# Fitting an antibody to the RelE toxin

This site on the bacterial toxin RelE mixes hydrophobic side chains with long, positively charged arginines and polar loops. An antibody Fv has to cover the greasy parts without stranding a charge or a hydrogen-bonding group away from water.

The target sequence: MTWSVTLAWKVELTDTAKKQLAKLDKTQAQRITKYLRRVMMLEDPRDAGKALTGNFRTYWRYRVGDYRVICELRDDELVIVAVMIGHRSEVYE

The starting Fv: VH: EVQLVQSGAEVKKPGSSVKVSCKASGYTSDDYATHWVRQAPGQGLEWIGEIRLDIFFKNYNQKFKDRATLTVDKSTSTAYMELSSLRSEDTAVYYCARTDLTEDPKEQKAIWGQGTLVTVSS VL: DIQMTQSPSSVSASVGDRVTITCKASQGISNYLAWYQQKPGKSPKLLIYAANNLQSGVPSRFSDSGSGTDFTLTISSLQPEDFATYFCQQYSIFSNTFGGGTKVEIK

Modelled complex:
Amino acid sequence: MTWSVTLAWKVELTDTAKKQLAKLDKTQAQRITKYLRRVMMLEDPRDAGKALTGNFRTYWRYRVGDYRVICELRDDELVIVAVMIGHRSEVYE
Amino acid sequence: EVQLVQSGAEVKKPGSSVKVSCKASGYTSDDYATHWVRQAPGQGLEWIGEIRLDIFFKNYNQKFKDRATLTVDKSTSTAYMELSSLRSEDTAVYYCARTDLTEDPKEQKAIWGQGTLVTVSS
Amino acid sequence: DIQMTQSPSSVSASVGDRVTITCKASQGISNYLAWYQQKPGKSPKLLIYAANNLQSGVPSRFSDSGSGTDFTLTISSLQPEDFATYFCQQYSIFSNTFGGGTKVEIK
């Protein structure tokens, strides 16, 4: 029988992501932060979301309603860095 | 096989706006990024910006940030680039280019439209 | 923004010559580099992506070397159809920048 210590992931936000969250109404900001709290509690944050390709190929994307939260996953530090948040209305006419 | 078909040539006066369209025919997946690039007569390629539907993201060359607007009409698979406050130095061939986001993360394959000449003159 | 410095601006060479074109990035771009060929009146054509991957249908005489900030396109034996202007492009993280171009003229 072996014992293991599971290190918890932490969530950090870039200045860009902080500014984006601050512009959202309270309900949508809370929905995003609540989702990220659930992700940091996963054994592997990659169990949710999807890997990105192209010029974002080292990044991960989480879907929260009409929002997309783009994150860098730093395995050596166990840190999820939310780098920016996209919204459907930014791209569609 | 995907082809990108752009709107026709335009002649514009200084101070006006132009909206160039880029319609994808054939494949209609949302897993792509559209880039806009221009080339003034006898000059090199200048990146204007990109629009990615998988992350709802637009990114602009700082030079164009205040004058360019990129959008997509999902129902017609058509991307648009609008450039406002036109000047004579905006005379160029405007290209759309598409990259397939479902490919290998290190891979960039690009399919280019035929180009749209925009001439800005009095 | 990442600046791409491409050299030379032009080169005059004979069929069969080895031609090299360099691009230097103002900061590290790993291997997020592409090379394009453009003939007069035509759209650019992708030759190489991710610094060392030859696009399907592109002759093996085209190759790339380098990573980080310094990249080189090589045409090992110039052919008449290689008369064109060549551009590098970086597409790392949030931006895309083209080099100034290199016009390859066949003597």
């Amino acid at each position: 029988m072996t014992w293991s210590v599971t290190l918890a992931w932490k969530v950090e936000l870039t200045d860009t992501a902080k500014k984006q969250l601050a512009k959202l109404d309270k309900t949508q900001a809370q929905r995003i932060t609540k989702y990220l709290r659930r992700v940091m509690m996963l054994e592997d944050p990659r169990d949710a979301g999807k890997a990105l390709t192209g010029n974002f190929r080292t990044y991960w994307r989480y879907r929260v309603g009409d929002y997309r939260v783009i994150c860098e996953l730093r395995d050596d530090e166990l840190v999820i860095v939310a780098v920016m948040i996209g919204h459907r209305s930014e791209v569609y006419e | 096989e995907v082809q990108l078909v752009q709107s026709g040539a335009e002649v514009k006066k200084p101070g006006s706006s132009v909206k160039v369209s880029c319609k994808a025919s054939g494949y209609t997946s949302d897993d792509y990024a559209t880039h806009w690039v221009r080339q003034a007569p006898g000059q090199g390629l200048e990146w204007i910006g990109e629009i990615r539907l998988d992350i709802f993201f637009k990114n602009y060359n700082q030079k164009f940030k205040d004058r360019a607007t990129l959008t997509v009409d999902k129902s017609t698979s058509t991307a648009y680039m609008e450039l406002s406050s036109l000047r004579s130095e905006d005379t160029a061939v405007y290209y759309c280019a598409r990259t397939d986001l479902t490919e290998d993360p290190k891979e960039q394959k690009a399919i280019w439209g035929q180009g749209t000449l925009v001439t800005v003159s009095s | 923004d990442i600046q791409m410095t491409q050299s030379p601006s032009s080169v005059s060479a004979s069929v069969g010559d080895r031609v090299t074109i360099t691009c230097k990035a103002s900061q590290g771009i790993s291997n997020y580099l592409a090379w394009y060929q453009q003939k007069p009146g035509k759209s650019p054509k992708l030759l190489i992506y991710a610094a060392n991957n030859l696009q399907s249908g592109v002759p093996s005489r085209f190759s790339d070397s380098g990573s980080g900030t310094d990249f080189t396109l090589t045409i090992s034996s110039l052919q008449p159809e290689d008369f064109a202007t060549y551009f590098c492009q970086q597409y790392s993280i949030f931006s895309n920048t083209f080099g100034g171009g290199t016009k390859v003229e066949i003597k």

HC and LC mark the antibody's heavy and light chains, and numbering is sequential along each chain. Every structure and binding outcome here is a computer prediction, not a measurement. Each candidate is compared with the working design, the best one so far.

## HC I55N, HC P105S and LC Y91N

HC I55, in CDR-H2, nestles against target L52, F56, R61 and I70. LC Y91 grazes target N55, while HC P105 in CDR-H3 has no steady partner. The candidate is a large predicted loss, with no reliable bound structure. Making a hydrophobic contact polar is a plausible cause, though the mutations are not separated.

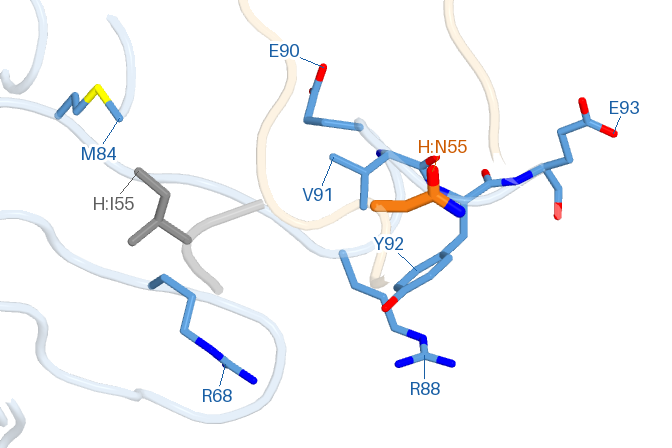
HC I55N overlaid on the earlier pose near target R68, M84 and V91, with the old side chain gray, the new one orange and target residues blue. In every panel, a dashed line is a polar contact in that particular model; some don't hold up in repeat predictions, and the text doesn't count them.

## HC R52H, HC K106V and LC Y32H

HC R52, in CDR-H2, hydrogen-bonds to target N55 and the T53 backbone and leans on target F56. LC Y32 meets target R57, and HC K106 has no regular contact. Together the mutations are computed to be strongly unfavorable. No dependable pose emerges, but histidine may be too short to replace arginine's bonds.

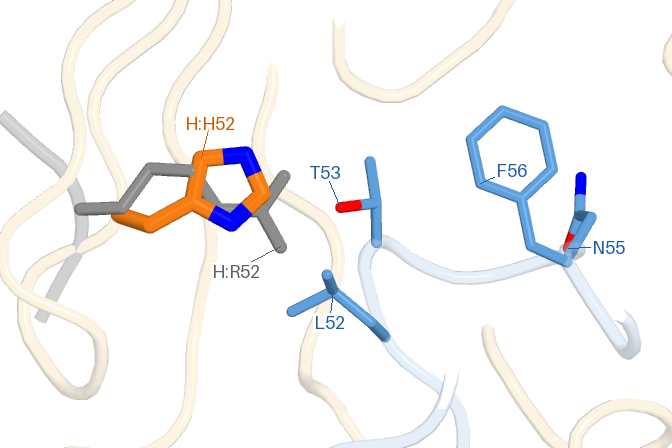
HC R52H beside target L52, T53, N55 and F56.

## LC N31S

LC N31, in CDR-L1, hydrogen-bonds to target R57. Serine leaves predicted binding essentially unchanged and is not kept. It makes no lasting contact, so that bond appears dispensable.

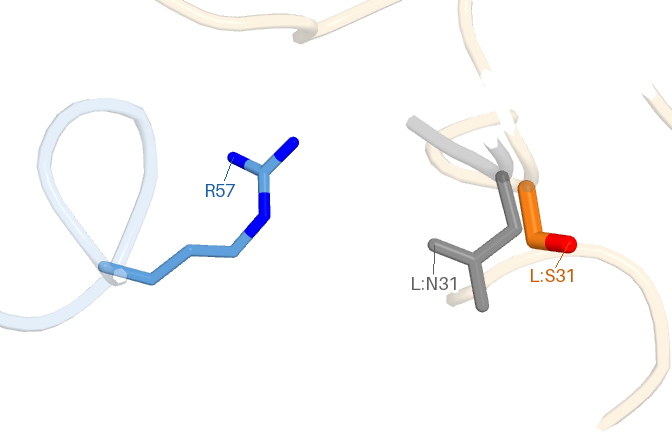
LC N31S beside target R57.

## HC F56K

HC F56, in CDR-H2, sits among target R68, G86, H87, R88, V91 and Y92. Lysine is predicted to diminish binding sharply, leaving no convincing pose. A positive charge probably fares badly between arginines, whose flat ends can instead rest against a ring.

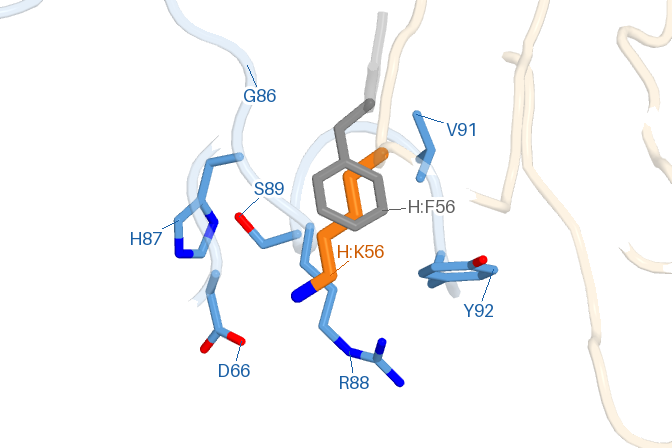
HC F56K overlaid on the earlier pose near target H87, R88 and Y92.

## HC R52F, HC F56W and LC Y91H

These mutations replace the arginine bonded to target T53 and N55, the ring beside target R68 and R88, and the tyrosine brushing target N55. A large predicted loss follows, with the pose uncertain. Lost hydrogen bonds or tryptophan's bulk could each contribute.

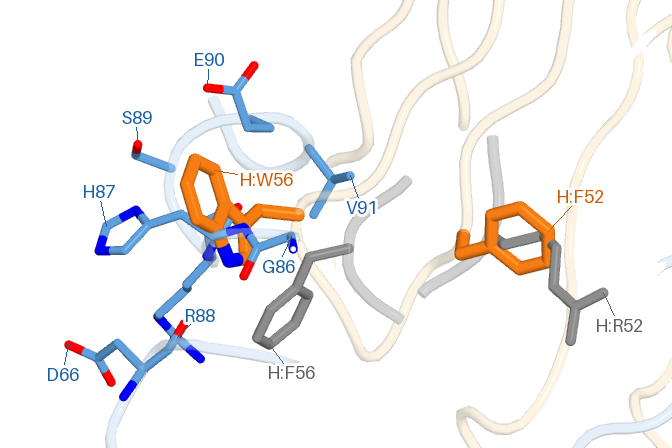
HC F56W and HC R52F overlaid on the earlier pose near target H87, R88 and V91.

## HC F56G

Glycine removes the ring lying against target R68 and G86 through R88. This is computed to be highly unfavorable, and the complex has no settled arrangement. Since glycine adds no charge, lost packing or a looser loop is the likely cost.

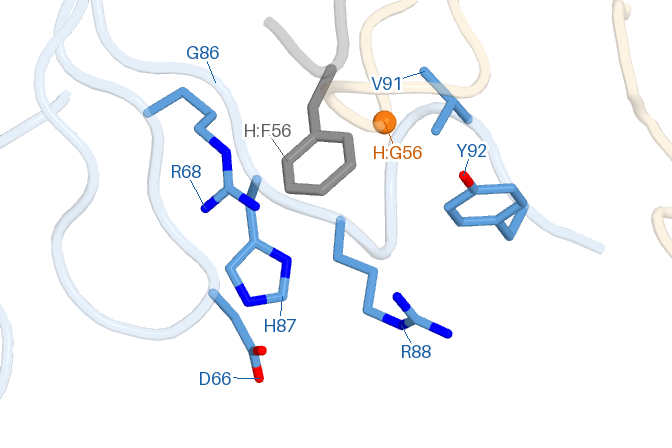
HC F56G overlaid on the earlier pose near target R68, H87 and R88.

## HC L101M

HC L101, in CDR-H3, hydrogen-bonds through its backbone to target T53. Methionine brings a predicted gain and enters the working design.

The new residue presses against target T53. Elsewhere, HC D31 gains a salt bridge to target R61, while HC F57 releases target F56 and LC N31 loses its bond to target R57. A flexible, unbranched side chain may let the loops settle more comfortably.

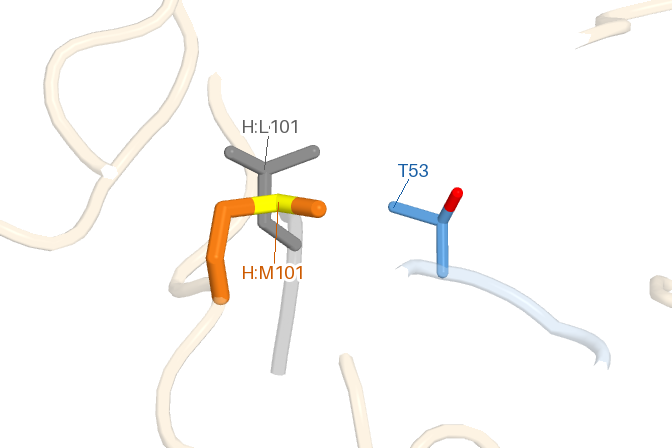
HC L101M beside target T53.

## HC L53N, HC F57G and LC Y32H

In CDR-H2, HC L53 covers target V91 and Y92, and HC F57 covers target M84. LC Y32 now only skims target G54 and N55. The combination is predicted to diminish binding greatly. There is no trustworthy pose, but stripping hydrophobic cover is a reasonable suspect.

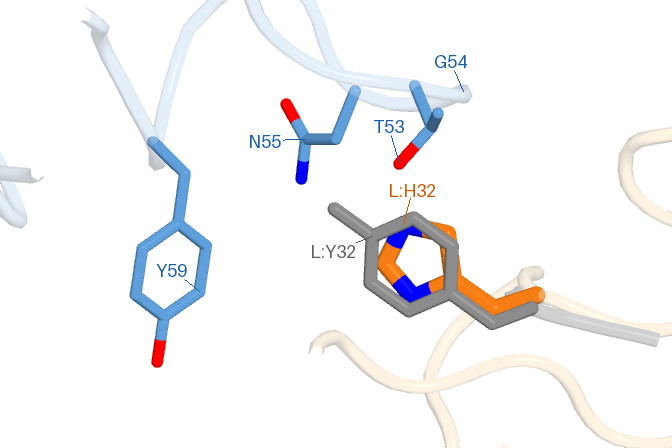
LC Y32H overlaid on the earlier pose near target T53, G54, N55 and Y59.

## HC D54Q, HC P105M and LC Y32L

HC D54 hydrogen-bonds through its backbone to target R61, while HC P105 and LC Y32 both brush target G54. The result is another large predicted loss with an unresolved pose. Removing a negative charge near that arginine might hurt, although the other mutations could share the blame.

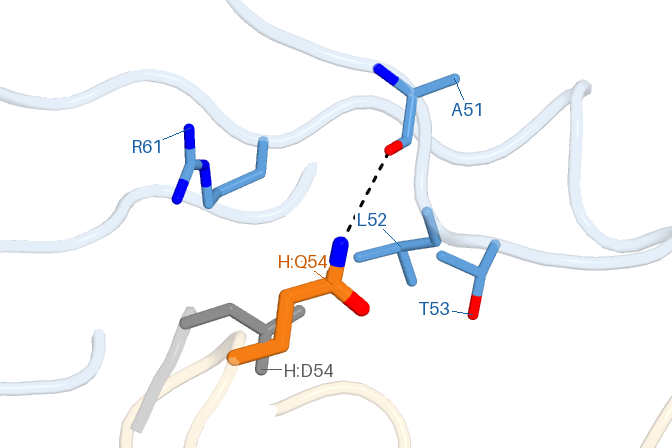
HC D54Q beside target A51, L52, T53 and R61.

## HC R52Y

In the working design, HC R52 makes only glancing contact with target L52, T53 and V91. Tyrosine is computed to be severely unfavorable and yields no credible pose. Such light contacts do not explain the result. Arginine's charge or flexibility may matter, consistent with the earlier histidine and phenylalanine candidates.

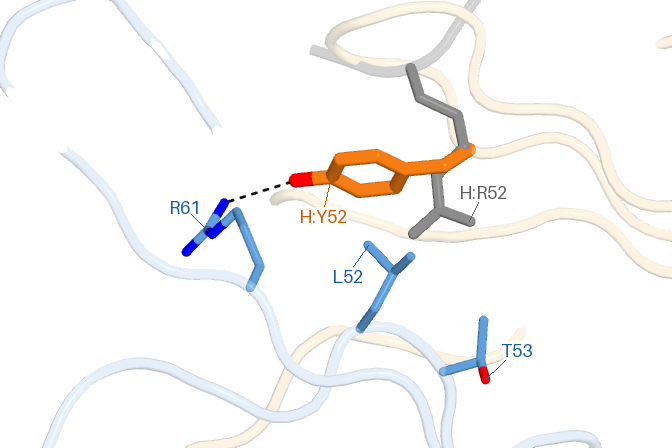
HC R52Y beside target L52, T53 and R61.

## HC I51K, HC I55A and HC P105Q

HC I51 rests on target V91, HC I55 lies against target L52, R61 and I70, and HC P105 grazes target G54. The predicted loss is large, with no well-defined complex. Charging one hydrophobic contact and shrinking another probably undermines CDR-H2, but neither effect is isolated.

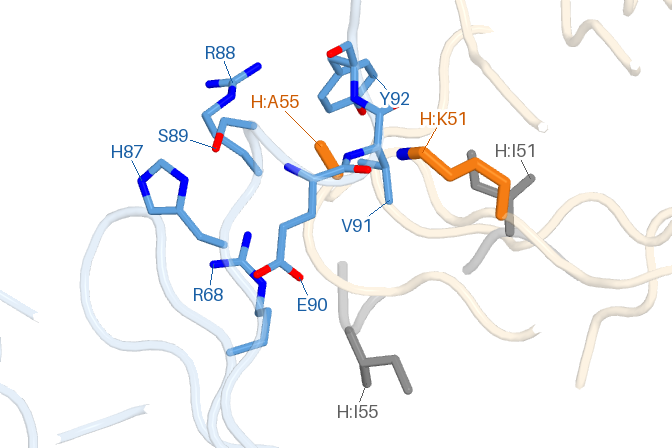
HC I55A and HC I51K overlaid on the earlier pose near target R68, R88 and V91.

## HC F56L

The HC F56 ring currently touches target R68, G86, H87, R88 and V91. Leucine is predicted to diminish binding. It keeps most of those neighbors and adds a backbone-to-backbone hydrogen bond with target H87, but loses target V91. A smaller hydrophobe seems a partial substitute, which would explain a milder loss than with lysine or glycine.

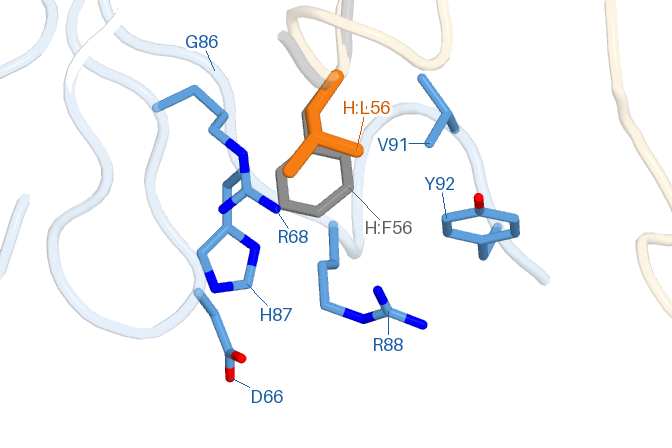
HC F56L among target R68, H87, R88 and V91.

## HC K58H

HC K58, in CDR-H2, hydrogen-bonds to the backbone of target E90 and lies along target V91. Histidine produces a steep predicted loss, and the pose becomes unreliable. It may lack the reach to serve both partners.

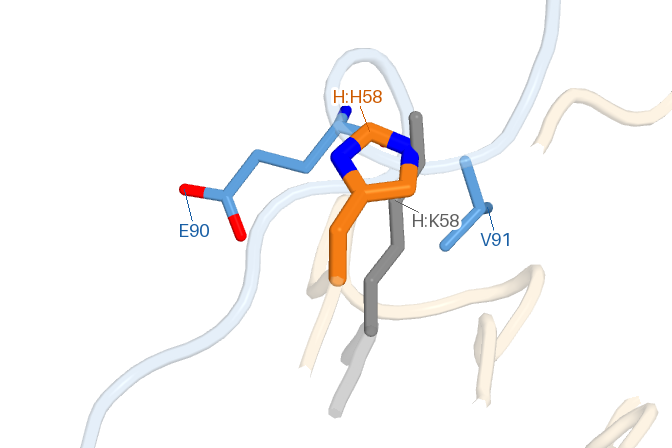
HC K58H overlaid on the earlier pose near target E90 and V91.

## HC F56Y, HC F57Q and HC P105L

HC F56 occupies its site by target R68 and R88, HC F57 contacts target M84, and HC P105 skims target G54. This candidate is computed to be roughly neutral and is not carried forward.

Tyrosine preserves the ring's contacts and hydrogen-bonds to target R68. Glutamine still meets target M84, and leucine's backbone bonds to target R57. Target N55 and T58 also gain partners. Retaining the six-membered ring likely helps, though gains and losses may cancel.

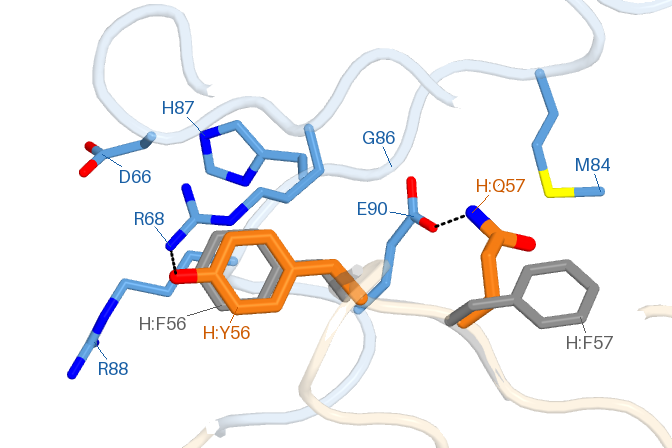
HC F56Y and HC F57Q among target R68, M84, H87 and R88.

## HC T34M, HC E103L and LC S30N

These positions lie in CDR-H1, CDR-H3 and CDR-L1, and none steadily touches RelE. The mutations are predicted to boost binding, and all three join the working design.

Of the three, only HC L103 makes a consistent contact, against target R57. Elsewhere, HC F56 regains target Y92, LC Y32 hydrogen-bonds to target T58, and LC F94 reaches target V83. Leucine may suit the arginine's hydrocarbon stem, but the credit belongs to the group.

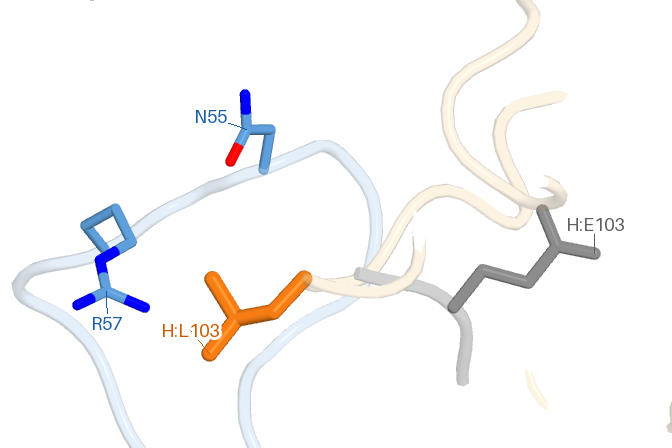
HC E103L near target N55 and R57, with the old binder overlaid on the new pose.

## HC A110I

HC A110, in CDR-H3, has no persistent target contact. Isoleucine is computed to be favorable and is kept. It too stays clear of RelE, but HC V72 now rests on target Y92, HC M101 on target T53, and HC Q108 on target G54. The effect is presumably indirect, perhaps through firmer support for the loop.

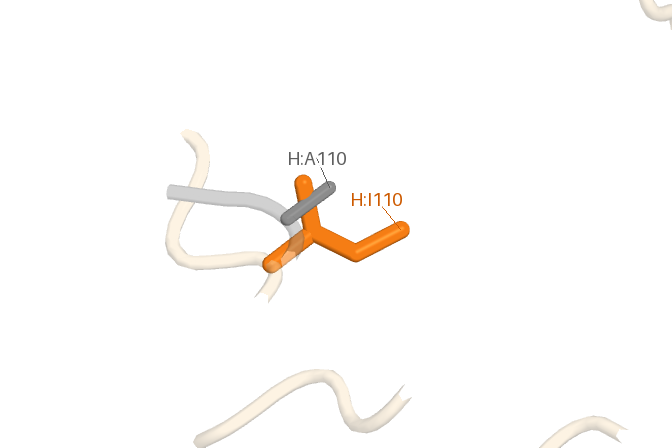
HC A110I, with no target residue close enough to draw.

## What RelE wants from a binder

The best design carries HC T34M, HC L101M, HC E103L, HC A110I and LC S30N. It shows a large predicted gain over the start, with a confidently modelled interface.

Its sequence: VH: EVQLVQSGAEVKKPGSSVKVSCKASGYTSDDYAMHWVRQAPGQGLEWIGEIRLDIFFKNYNQKFKDRATLTVDKSTSTAYMELSSLRSEDTAVYYCARTDMTLDPKEQKIIWGQGTLVTVSS VL: DIQMTQSPSSVSASVGDRVTITCKASQGINNYLAWYQQKPGKSPKLLIYAANNLQSGVPSRFSDSGSGTDFTLTISSLQPEDFATYFCQQYSIFSNTFGGGTKVEIK

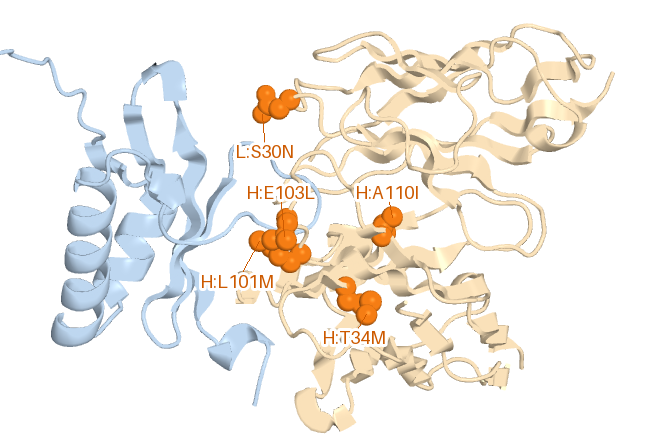
The whole final complex, with RelE pale blue, the antibody pale orange and side chains that differ from the start as orange spheres.

The predictions favor a largely hydrophobic CDR-H2. HC position 56 does best with phenylalanine against target R68, H87, R88 and V91, and tyrosine is tolerated in one combination. HC I51 and HC L53 cover target V91, and HC I55 covers target L52 and I70, although the evidence for these three comes from grouped mutations.

Around this core, the predictions prefer long, positive side chains at HC R52 and HC K58, and possibly acidic ones at HC D31 and HC D54 near target R61. In CDR-H3 they favor methionine at 101 against target T53, isoleucine at 110 away from the target, and perhaps leucine at 103, whose contact with target R57 does not persist in the final model. LC I93 and LC F94 extend the hydrophobic cover over target F56, Y59, V83 and M84.

The same predictions argue against shrinking HC F56 or making it positive, putting rings at HC 52 or 58, and trading away several CDR-H2 hydrophobic contacts at once.